Mutating a minibinder against a pyridoxamine 5'-phosphate oxidase domain

The surface this binder covers combines positively charged side chains on the target's strands with a hydrophobic stretch of helix and loop. The target is a pyridoxamine 5'-phosphate oxidase N-terminal domain-containing protein from Candidatus Schekmanbacteria, and the binder is a helical protein of 65 residues.

Target sequence: MEEEIKEMENDFTKILNRRTRKLSKEELKKEIIKFIGENKICTIATCLNNIPRSTPVRYRSKDMTIYVLTEGGVKIKNIMENPNVSVSLYGDYSGFESVKGLQLWGRAEIIKPEDEEKYAEARSIIKSEEREDLKKLGVKASPDMKIIKIEATRARYLNFPDGILNQVWEV

Starting binder: SESLEERVKDNLFEVRVELAEVALERGNEELLKIAQEGPSKKAVEEIARRDPDLYMEAARRVFGF

Here is the predicted structure of the unmutated complex.
């Protein structure tokens, strides 16, 4: 019985090891960037005075950087005093063999319209004017909206279909 | 423990966009114009006062309840 259990555990471990990819730092970064680009909604975790806030937001991205156009809220107040944030996102779930998920850690910066150069650069990535729903509805983003820019310093990526099992990337 | 009001304040623009969508679907030209003009906080608060049912439907769509 004990020997049979050990043998079964060894066989399972061997199967997992054969499917596991060992990615270099650059290969892992490329896979993370691909996953970030495939999604449009993430959750930002902010914290101030030991009170965490978790906020689902629409985002755009460039490389390992996330951009969120927003008018305010608790997340902005938290970030202004504590720029340390985390971000989570996951792919559609249809079973364990299809699980994809990403955790990012980084620092957030609030870009206001008064910082014209930074604001224009971030808006060129967000491209809210190109959203078809906004055009159809005749709705425009206000010129006084703020932007949260998050630069990742650490990430942990799970992509079970591709054999990436919680590999960690660090800047 | 997060109230709907707090969730809306964190996502005013997307709530405003959805208010415009619901107003368009219902043929409510007055509320559609309010959502189109903004700013988001003013539009959301005004529509919530004028038509709470339309406001709740939009919020339901954004937050999934």
């Amino acid at each position: 019985m004990e020997e049979e259990i050990k043998e079964m555990e060894n066989d399972f471990t061997k199967i997992l090891n054969r499917r596991t990819r060992k990615l270099s730092k650059e290969e892992l970064k490329k896979e993370i960037i691909k996953f970030i680009g495939e999604n449009k909604i993430c959750t930002i975790a902010t914290c101030l005075n030991n009170i965490p806030r978790s906020t689902p937001v629409r985002y755009r991205s460039k490389d390992m950087t996330i951009y969120v156009l927003t008018e305010g809220g608790v997340k902005i107040k938290n970030i202004m005093e504590n720029p340390n944030v985390s971000v989570s996102l996951y792919g559609d779930y249809s079973g364990f063999e299809s699980v994809k998920g990403l955790q990012l850690w980084g620092r957030a910066e609030i870009i206001k319209p008064e910082d014209e150069e930074k604001y224009a650069e971030a808006r060129s990535i967000i491209k809210s004017e190109e959203r078809e729903d906004l055009k159809k509805l005749g709705v425009k983003a206000s010129p006084d909206m703020k932007i949260i820019k998050i630069e990742a310093t650490r990430a942990r990526y799970l992509n079970f279909p591709d054999g990436i099992l919680n590999q960690v990337w660090e800047v | 423990s997060e109230s709907l009001e707090e969730r809306v304040k964190d996502n005013l623009f997307e709530v405003r966009v959805e208010l415009a969508e619901v107003a368009l679907e219902r043929g409510n030209e007055e509320l559609l114009k309010i959502a189109q003009e903004g700013p988001s906080k003013k539009a959301v608060e005004e529509i919530a006062r004028r038509d709470p049912d339309l406001y709740m439907e939009a919020a339901r769509r954004v937050f999934g309840f």

The binder's first helix makes most of the starting contacts. Its Asp10 and Glu14 form salt bridges with target Arg53 and Arg131, while its Phe13 nestles among target Leu134, Val139, Lys140, Ala141 and Met145. All structures here are predicted, and every effect on binding is a computed judgment of the modelled interface, not a measurement. Each round mutates the best design so far and is compared with it.

The first round puts glycine in place of Glu2 and aspartate in place of Gln36, and predicted affinity is far lower. The variant cannot be placed reliably on the target. Glycine cannot keep Glu2's salt bridge with target Arg53, and aspartate may be too short for Gln36's hydrogen bond to the backbone of target Leu137. Either loss could matter, and both mutations are dropped.

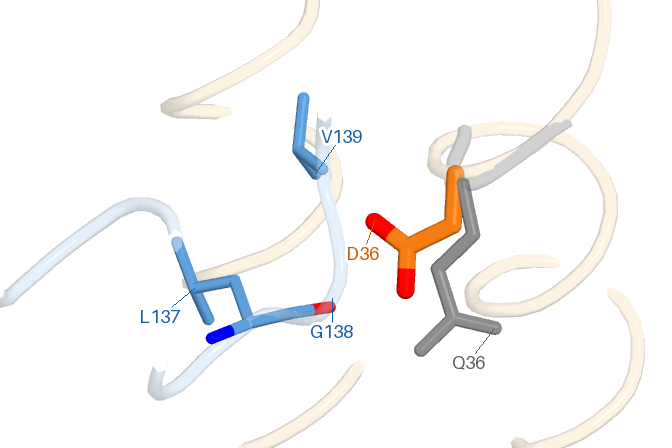
Aspartate in place of Gln36, laid onto the earlier pose near target Leu137, Gly138 and Val139, with the old side chain gray, the new one orange and target residues blue. These views use one predicted model apiece and draw its polar contacts as dashes; only those that persist from model to model count as bonds in the text.

With lysine in place of both Leu24 and Arg50, predicted affinity is essentially unchanged. Lys24 still leans on target Leu137 and adds a hydrogen bond to the backbone of Lys136, but binder Glu21 loses its salt bridge to that lysine, perhaps cancelling the gain. Position 50 has no lasting contact either way. The starting design stays.

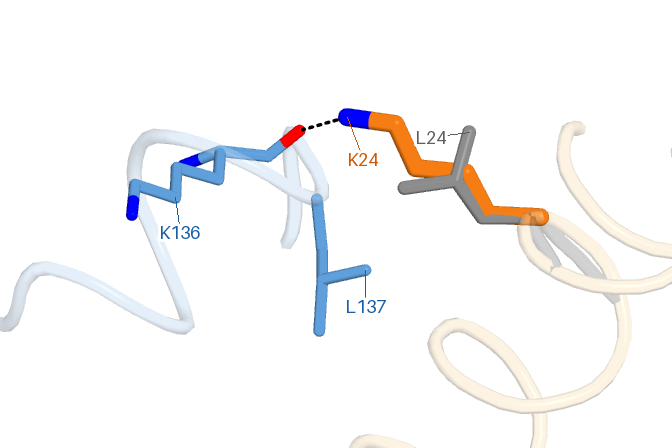
Lysine in place of Leu24 beside target Lys136 and Leu137, with the old binder laid onto the new pose.

Next come arginine in place of Glu21 and phenylalanine in place of Leu24, and the modelled interaction gets stronger. Position 21, on the first helix, switches its salt bridge from target Lys136 to Asp133 while still touching Leu137. Phe24 lies against both Lys136 and Leu137, where leucine reached only the latter. The new charge pairing, the broader nonpolar surface or both may help, and the pair is carried forward.

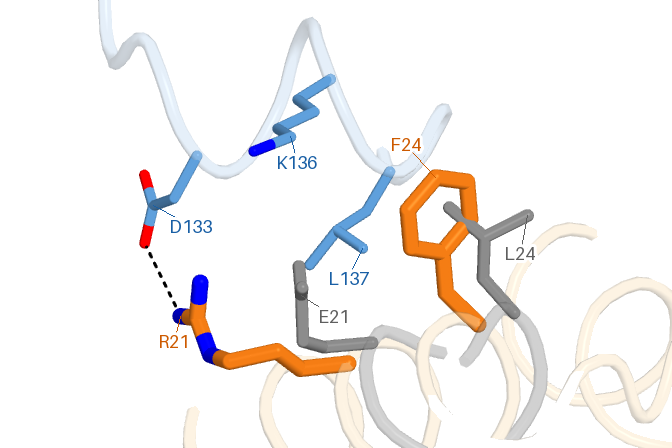
Arginine in place of Glu21 and phenylalanine in place of Leu24, with target Asp133, Lys136 and Leu137.

A variant with tryptophan in place of Phe13 and tyrosine in place of Val17 is predicted to bind more weakly. Trp13 reaches target Leu69 but loses Lys140 and the backbone hydrogen bond to Glu71. Tyr17 gains contacts, including a hydrogen bond to target Asp133, yet binder Glu14 loses its bridges to Arg58 and Arg131 and sits near the like-charged Glu130. The bulkier pair seems to disturb its neighbours and is discarded.

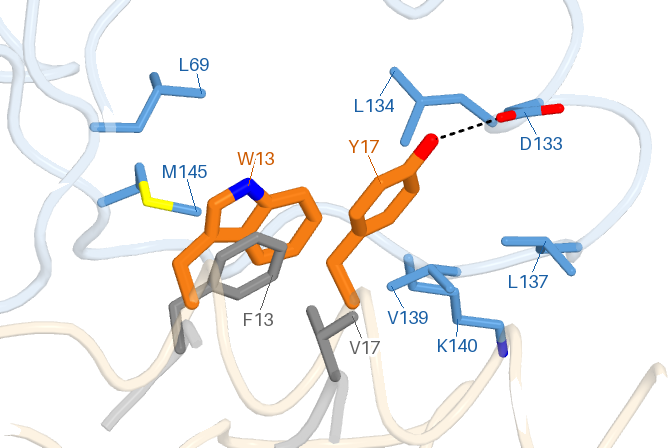
Tryptophan in place of Phe13 and tyrosine in place of Val17, with target Leu69, Asp133, Leu134, Leu137, Val139, Lys140 and Met145.

Glutamate in place of Asp10, with tyrosine in place of Phe13, leaves predicted affinity about level. Glu10 keeps the salt bridge to target Arg53 and adds one to Lys75, though the hydrogen bonds to Val74 and Lys75 go. Of the phenylalanine's partners, Tyr13 retains only Met145. New hydrogen bonds from binder Arg16 and Gln36 may help compensate. Neither mutation is kept.

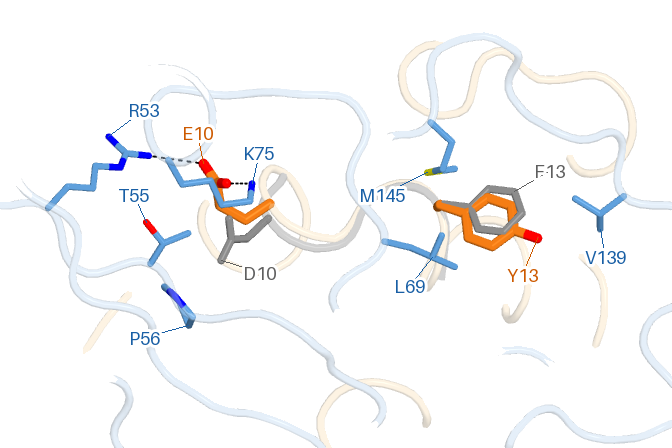
Glutamate in place of Asp10 and tyrosine in place of Phe13, with target Arg53, Thr55, Pro56, Leu69, Lys75, Val139 and Met145, and the old binder laid onto the new pose.

Aspartate in place of Arg7 and tryptophan in place of Glu14 lower predicted affinity. Asp7 gains a contact with target Pro56, and Trp14 spreads across Arg58, Leu69, Ile126 and Glu130. However, a neutral ring cannot form Glu14's salt bridges with Arg58 and Arg131, and the added surface may not repay that loss. The pair is set aside.

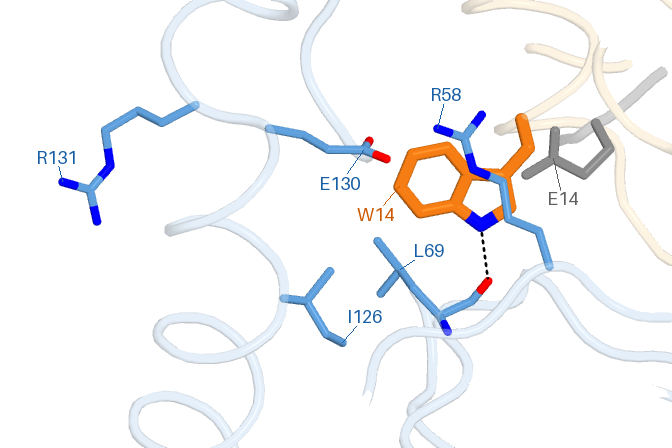
Tryptophan in place of Glu14 among target Arg58, Leu69, Ile126, Glu130 and Arg131.

When methionine goes in place of Arg16 and glutamine in place of Phe24, the modelled interaction gets much weaker. Arg16 only grazed target Val139 and Lys140, and methionine finds no stable partner. Gln24 hydrogen-bonds to the backbone of target Lys136 but gives up the ring's packing, while binder Phe13 slips off Val139 and Lys140. Reduced hydrophobic contact is a plausible cause, and both mutations are rejected.

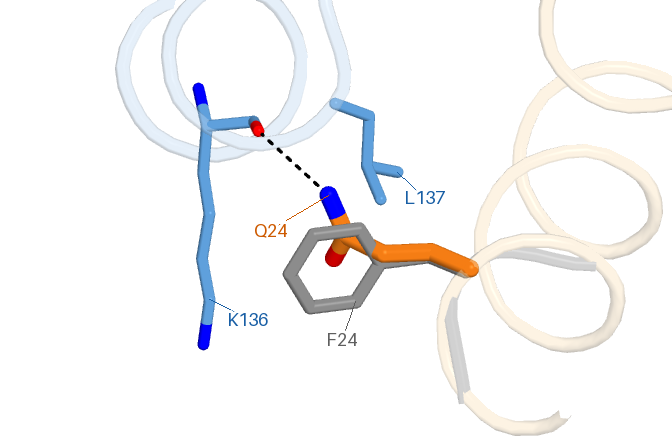
Glutamine in place of Phe24 near target Lys136 and Leu137, with the old binder laid onto the new pose.

The next round tries valine in place of Glu2 and leucine in place of Ala35, and predicted affinity is lower. Valine, in the binder's opening loop, trades a salt bridge with target Arg53 for a glancing touch of Ser54. Position 35 only skims target Val139 before and after. Binder Glu14 also loses its arginine bridges, so poorer charge pairing may be responsible. Neither change stays.

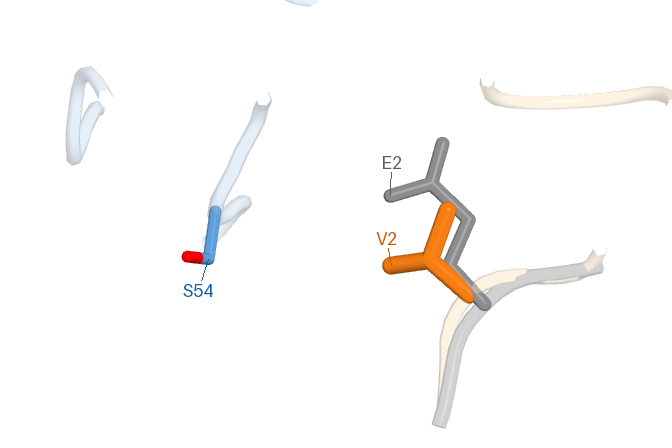
Valine in place of Glu2 near target Ser54, with the old binder laid onto the new pose.

With lysine in place of Arg7 and leucine in place of Phe13, the binder is predicted to bind far more weakly. Neither residue at position 7 holds a contact, which points toward position 13 without proving it. Leucine keeps the backbone hydrogen bond to target Glu71 but loses all the ring's packing, suggesting that it is too small for this hollow. The variant is dropped.

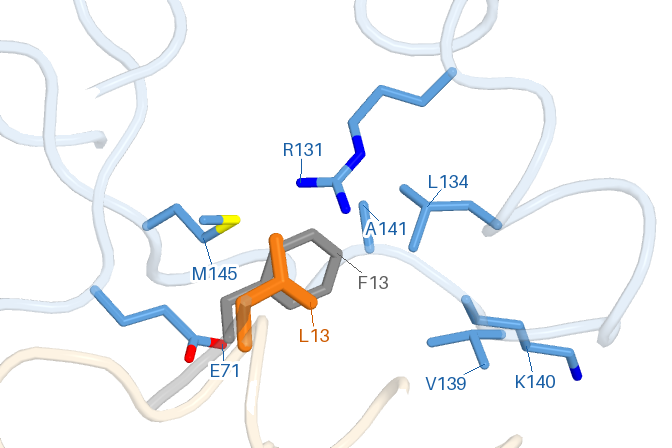
Leucine in place of Phe13, with target Glu71, Arg131, Leu134, Val139, Lys140, Ala141 and Met145.

Predicted affinity falls sharply with glutamine in place of Asp10 and leucine in place of Ala20. No trustworthy arrangement of the complex emerges, so explanations are tentative. Glutamine removes the charge facing target Arg53, and leucine may crowd the spot where alanine meets Leu137. The best design so far stands.

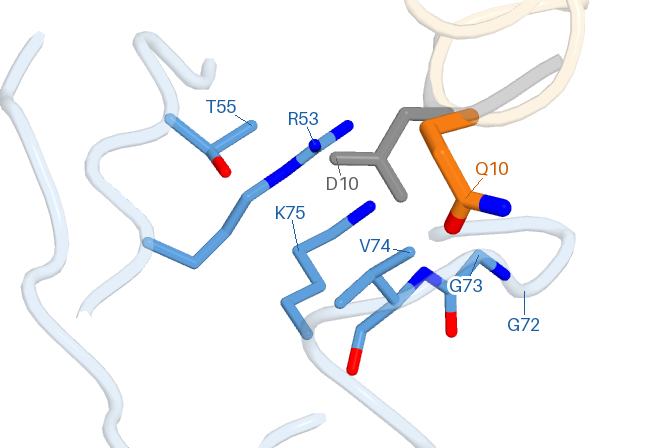
Glutamine in place of Asp10, laid onto the earlier pose near target Arg53, Thr55, Gly72, Gly73, Val74 and Lys75.

Tyrosine in place of Glu14 and tryptophan in place of Phe24 make the modelled interaction weaker. Tyr14 rests against target Arg58 and Leu69 but, like tryptophan there earlier, forms no salt bridges. Trp24 touches the same target Lys136 and Leu137 as phenylalanine did. The missing charge is the likelier explanation, and neither mutation is retained.

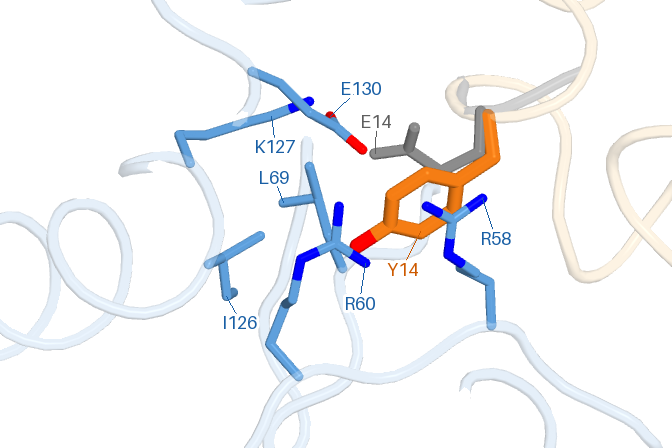
Tyrosine in place of Glu14, with target Arg58, Arg60, Leu69, Ile126, Lys127 and Glu130, and the old binder laid onto the new pose.

A variant with glutamate in place of Lys9 and tryptophan in place of Val62 is predicted to bind far more tightly. Position 9 only brushes the target loop around Gly73 in either form. Val62, on the fourth helix, had no consistent contact, whereas tryptophan covers target Ile41, Pro56, Val57 and Arg58, and binder Phe63 now meets Pro56 too. The large ring probably helps by burying this mostly nonpolar strand surface, although Glu9 may contribute. Both are carried forward.

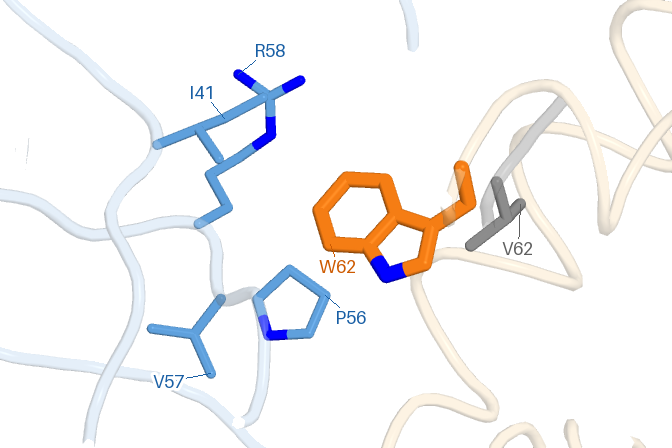
Tryptophan in place of Val62 with target Ile41, Pro56, Val57 and Arg58.

Aspartate in place of Glu14, together with methionine in place of Phe63, gives lower predicted affinity. Aspartate keeps the charge but appears too short, scarcely reaching target Arg58 and forming neither salt bridge. Met63 loses target Pro56, as does binder Trp62. Either site could account for the decline, and the pair is discarded.

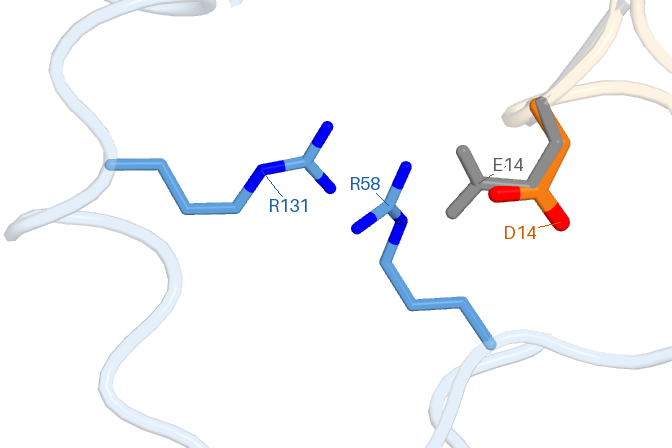
Aspartate in place of Glu14 near target Arg58 and Arg131.

With leucine in place of Ala20 and methionine in place of Trp62, the modelled interaction gets far weaker. The binder's position becomes uncertain, as in the earlier round containing Leu20, which strengthens the suspicion of crowding against target Leu137. Methionine also lacks the broad ring that covered the target's strands. Both are rejected.

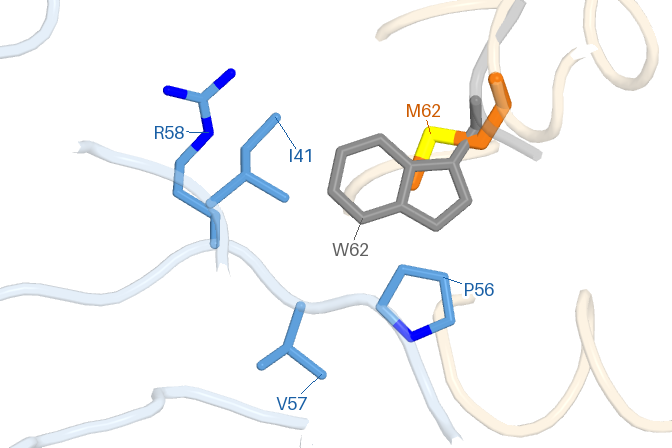
Methionine in place of Trp62 with target Ile41, Pro56, Val57 and Arg58.

Alanine in place of Asp10 and tyrosine in place of Phe13 bring a large drop in predicted affinity. Ala10 holds only its backbone hydrogen bond to target Lys75, losing the Arg53 bridge, and Tyr13's packing again shrinks to Met145. Tyrosine was tolerated alongside Glu10, so the missing acid looks important, though that comparison involves a different parent design. Neither mutation is kept.

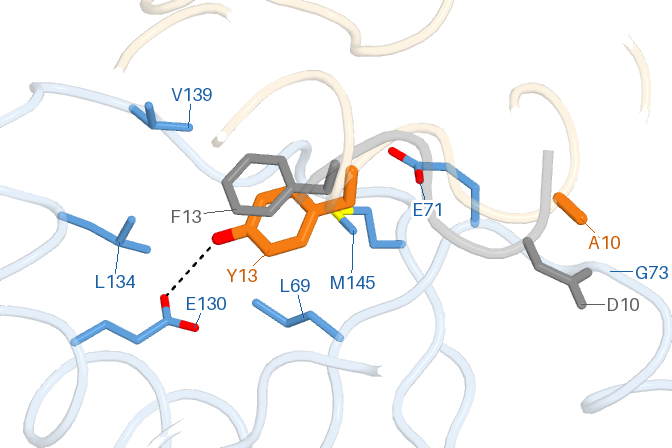
Tyrosine in place of Phe13 and alanine in place of Asp10, with target Leu69, Glu71, Gly73, Glu130, Leu134, Val139 and Met145.

Given methionine in place of Asn11 and leucine in place of Gln36, the binder is predicted to bind much more weakly. The prediction yields no dependable binding position. Asn11 had only slight contact with target Thr55, Pro56 and Val57, while Gln36, on the second helix, made a hydrogen bond to the Leu137 backbone that a leucine side chain cannot supply. That loss is a possible cause, and the variant is dropped.

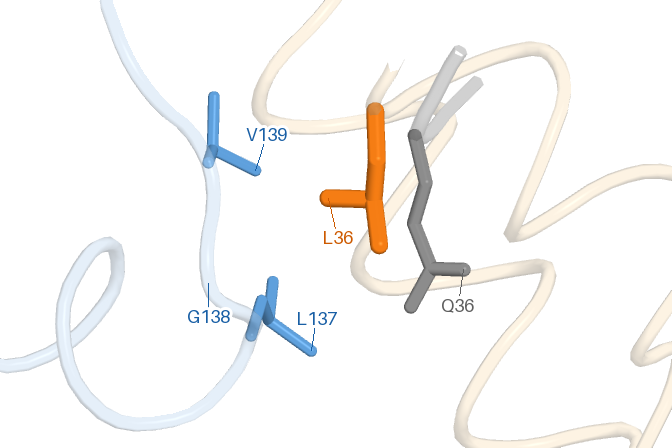
Leucine in place of Gln36 near target Leu137, Gly138 and Val139.

With tyrosine in place of Asp10 and valine in place of Trp62, predicted affinity is far lower. The binder shifts, leaving Tyr10 just grazing target Pro56 and Val62 just grazing Arg58. Binder Glu9 picks up a salt bridge to target Arg53, but this apparently cannot offset losing both the aspartate's network and the tryptophan's packing. Neither is adopted.

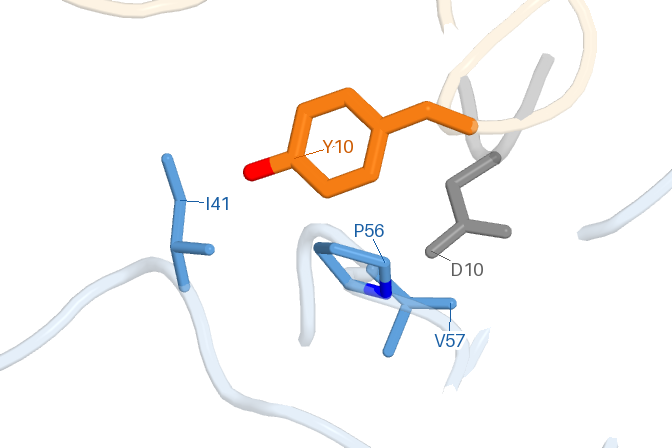
Tyrosine in place of Asp10 near target Ile41, Pro56 and Val57, with the old binder laid onto the new pose.

The best design overall carries Glu9, Arg21, Phe24 and Trp62. It has a confidently modelled interface and is predicted to bind far more tightly than the starting binder.

Final binder: SESLEERVEDNLFEVRVELARVAFERGNEELLKIAQEGPSKKAVEEIARRDPDLYMEAARRWFGF

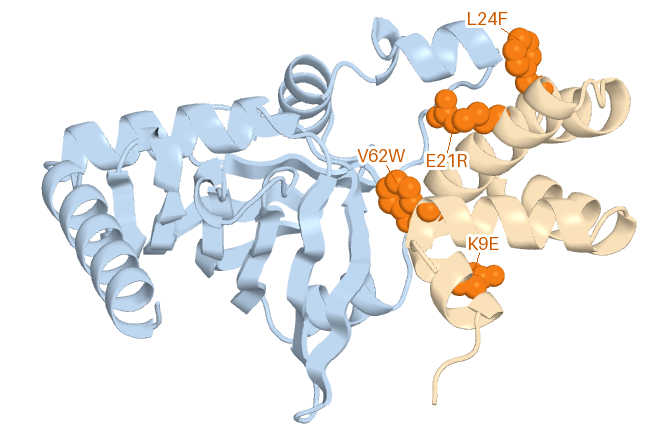
The final complex, with the target pale blue, the binder pale orange and side chains that differ from the start as orange spheres.

Because mutations came in pairs, what this target wants is inferred from patterns. The predictions favor acidic binder residues facing its arginines: glutamate at position 2 and aspartate, or possibly glutamate, at 10 for target Arg53, and the full reach of glutamate at 14 for Arg58 and Arg131. They also favor phenylalanine at 13 in the hollow around target Leu134, Val139 and Met145, and tryptophan at 62, supported by Phe63, over the strand surface around target Pro56. Along the target helix bearing Asp133 and Leu137, the preferred binder residues are small ones at 17 and 20, arginine at 21 and phenylalanine at 24, with glutamine at 36 bonding to the target backbone.

The predictions argue against neutralizing those acids, shortening Glu14, crowding position 20, replacing Gln36, or shrinking the rings at 13 and 62. Extra bulk looks most useful where it reaches uncovered nonpolar surface while leaving the existing salt bridges intact.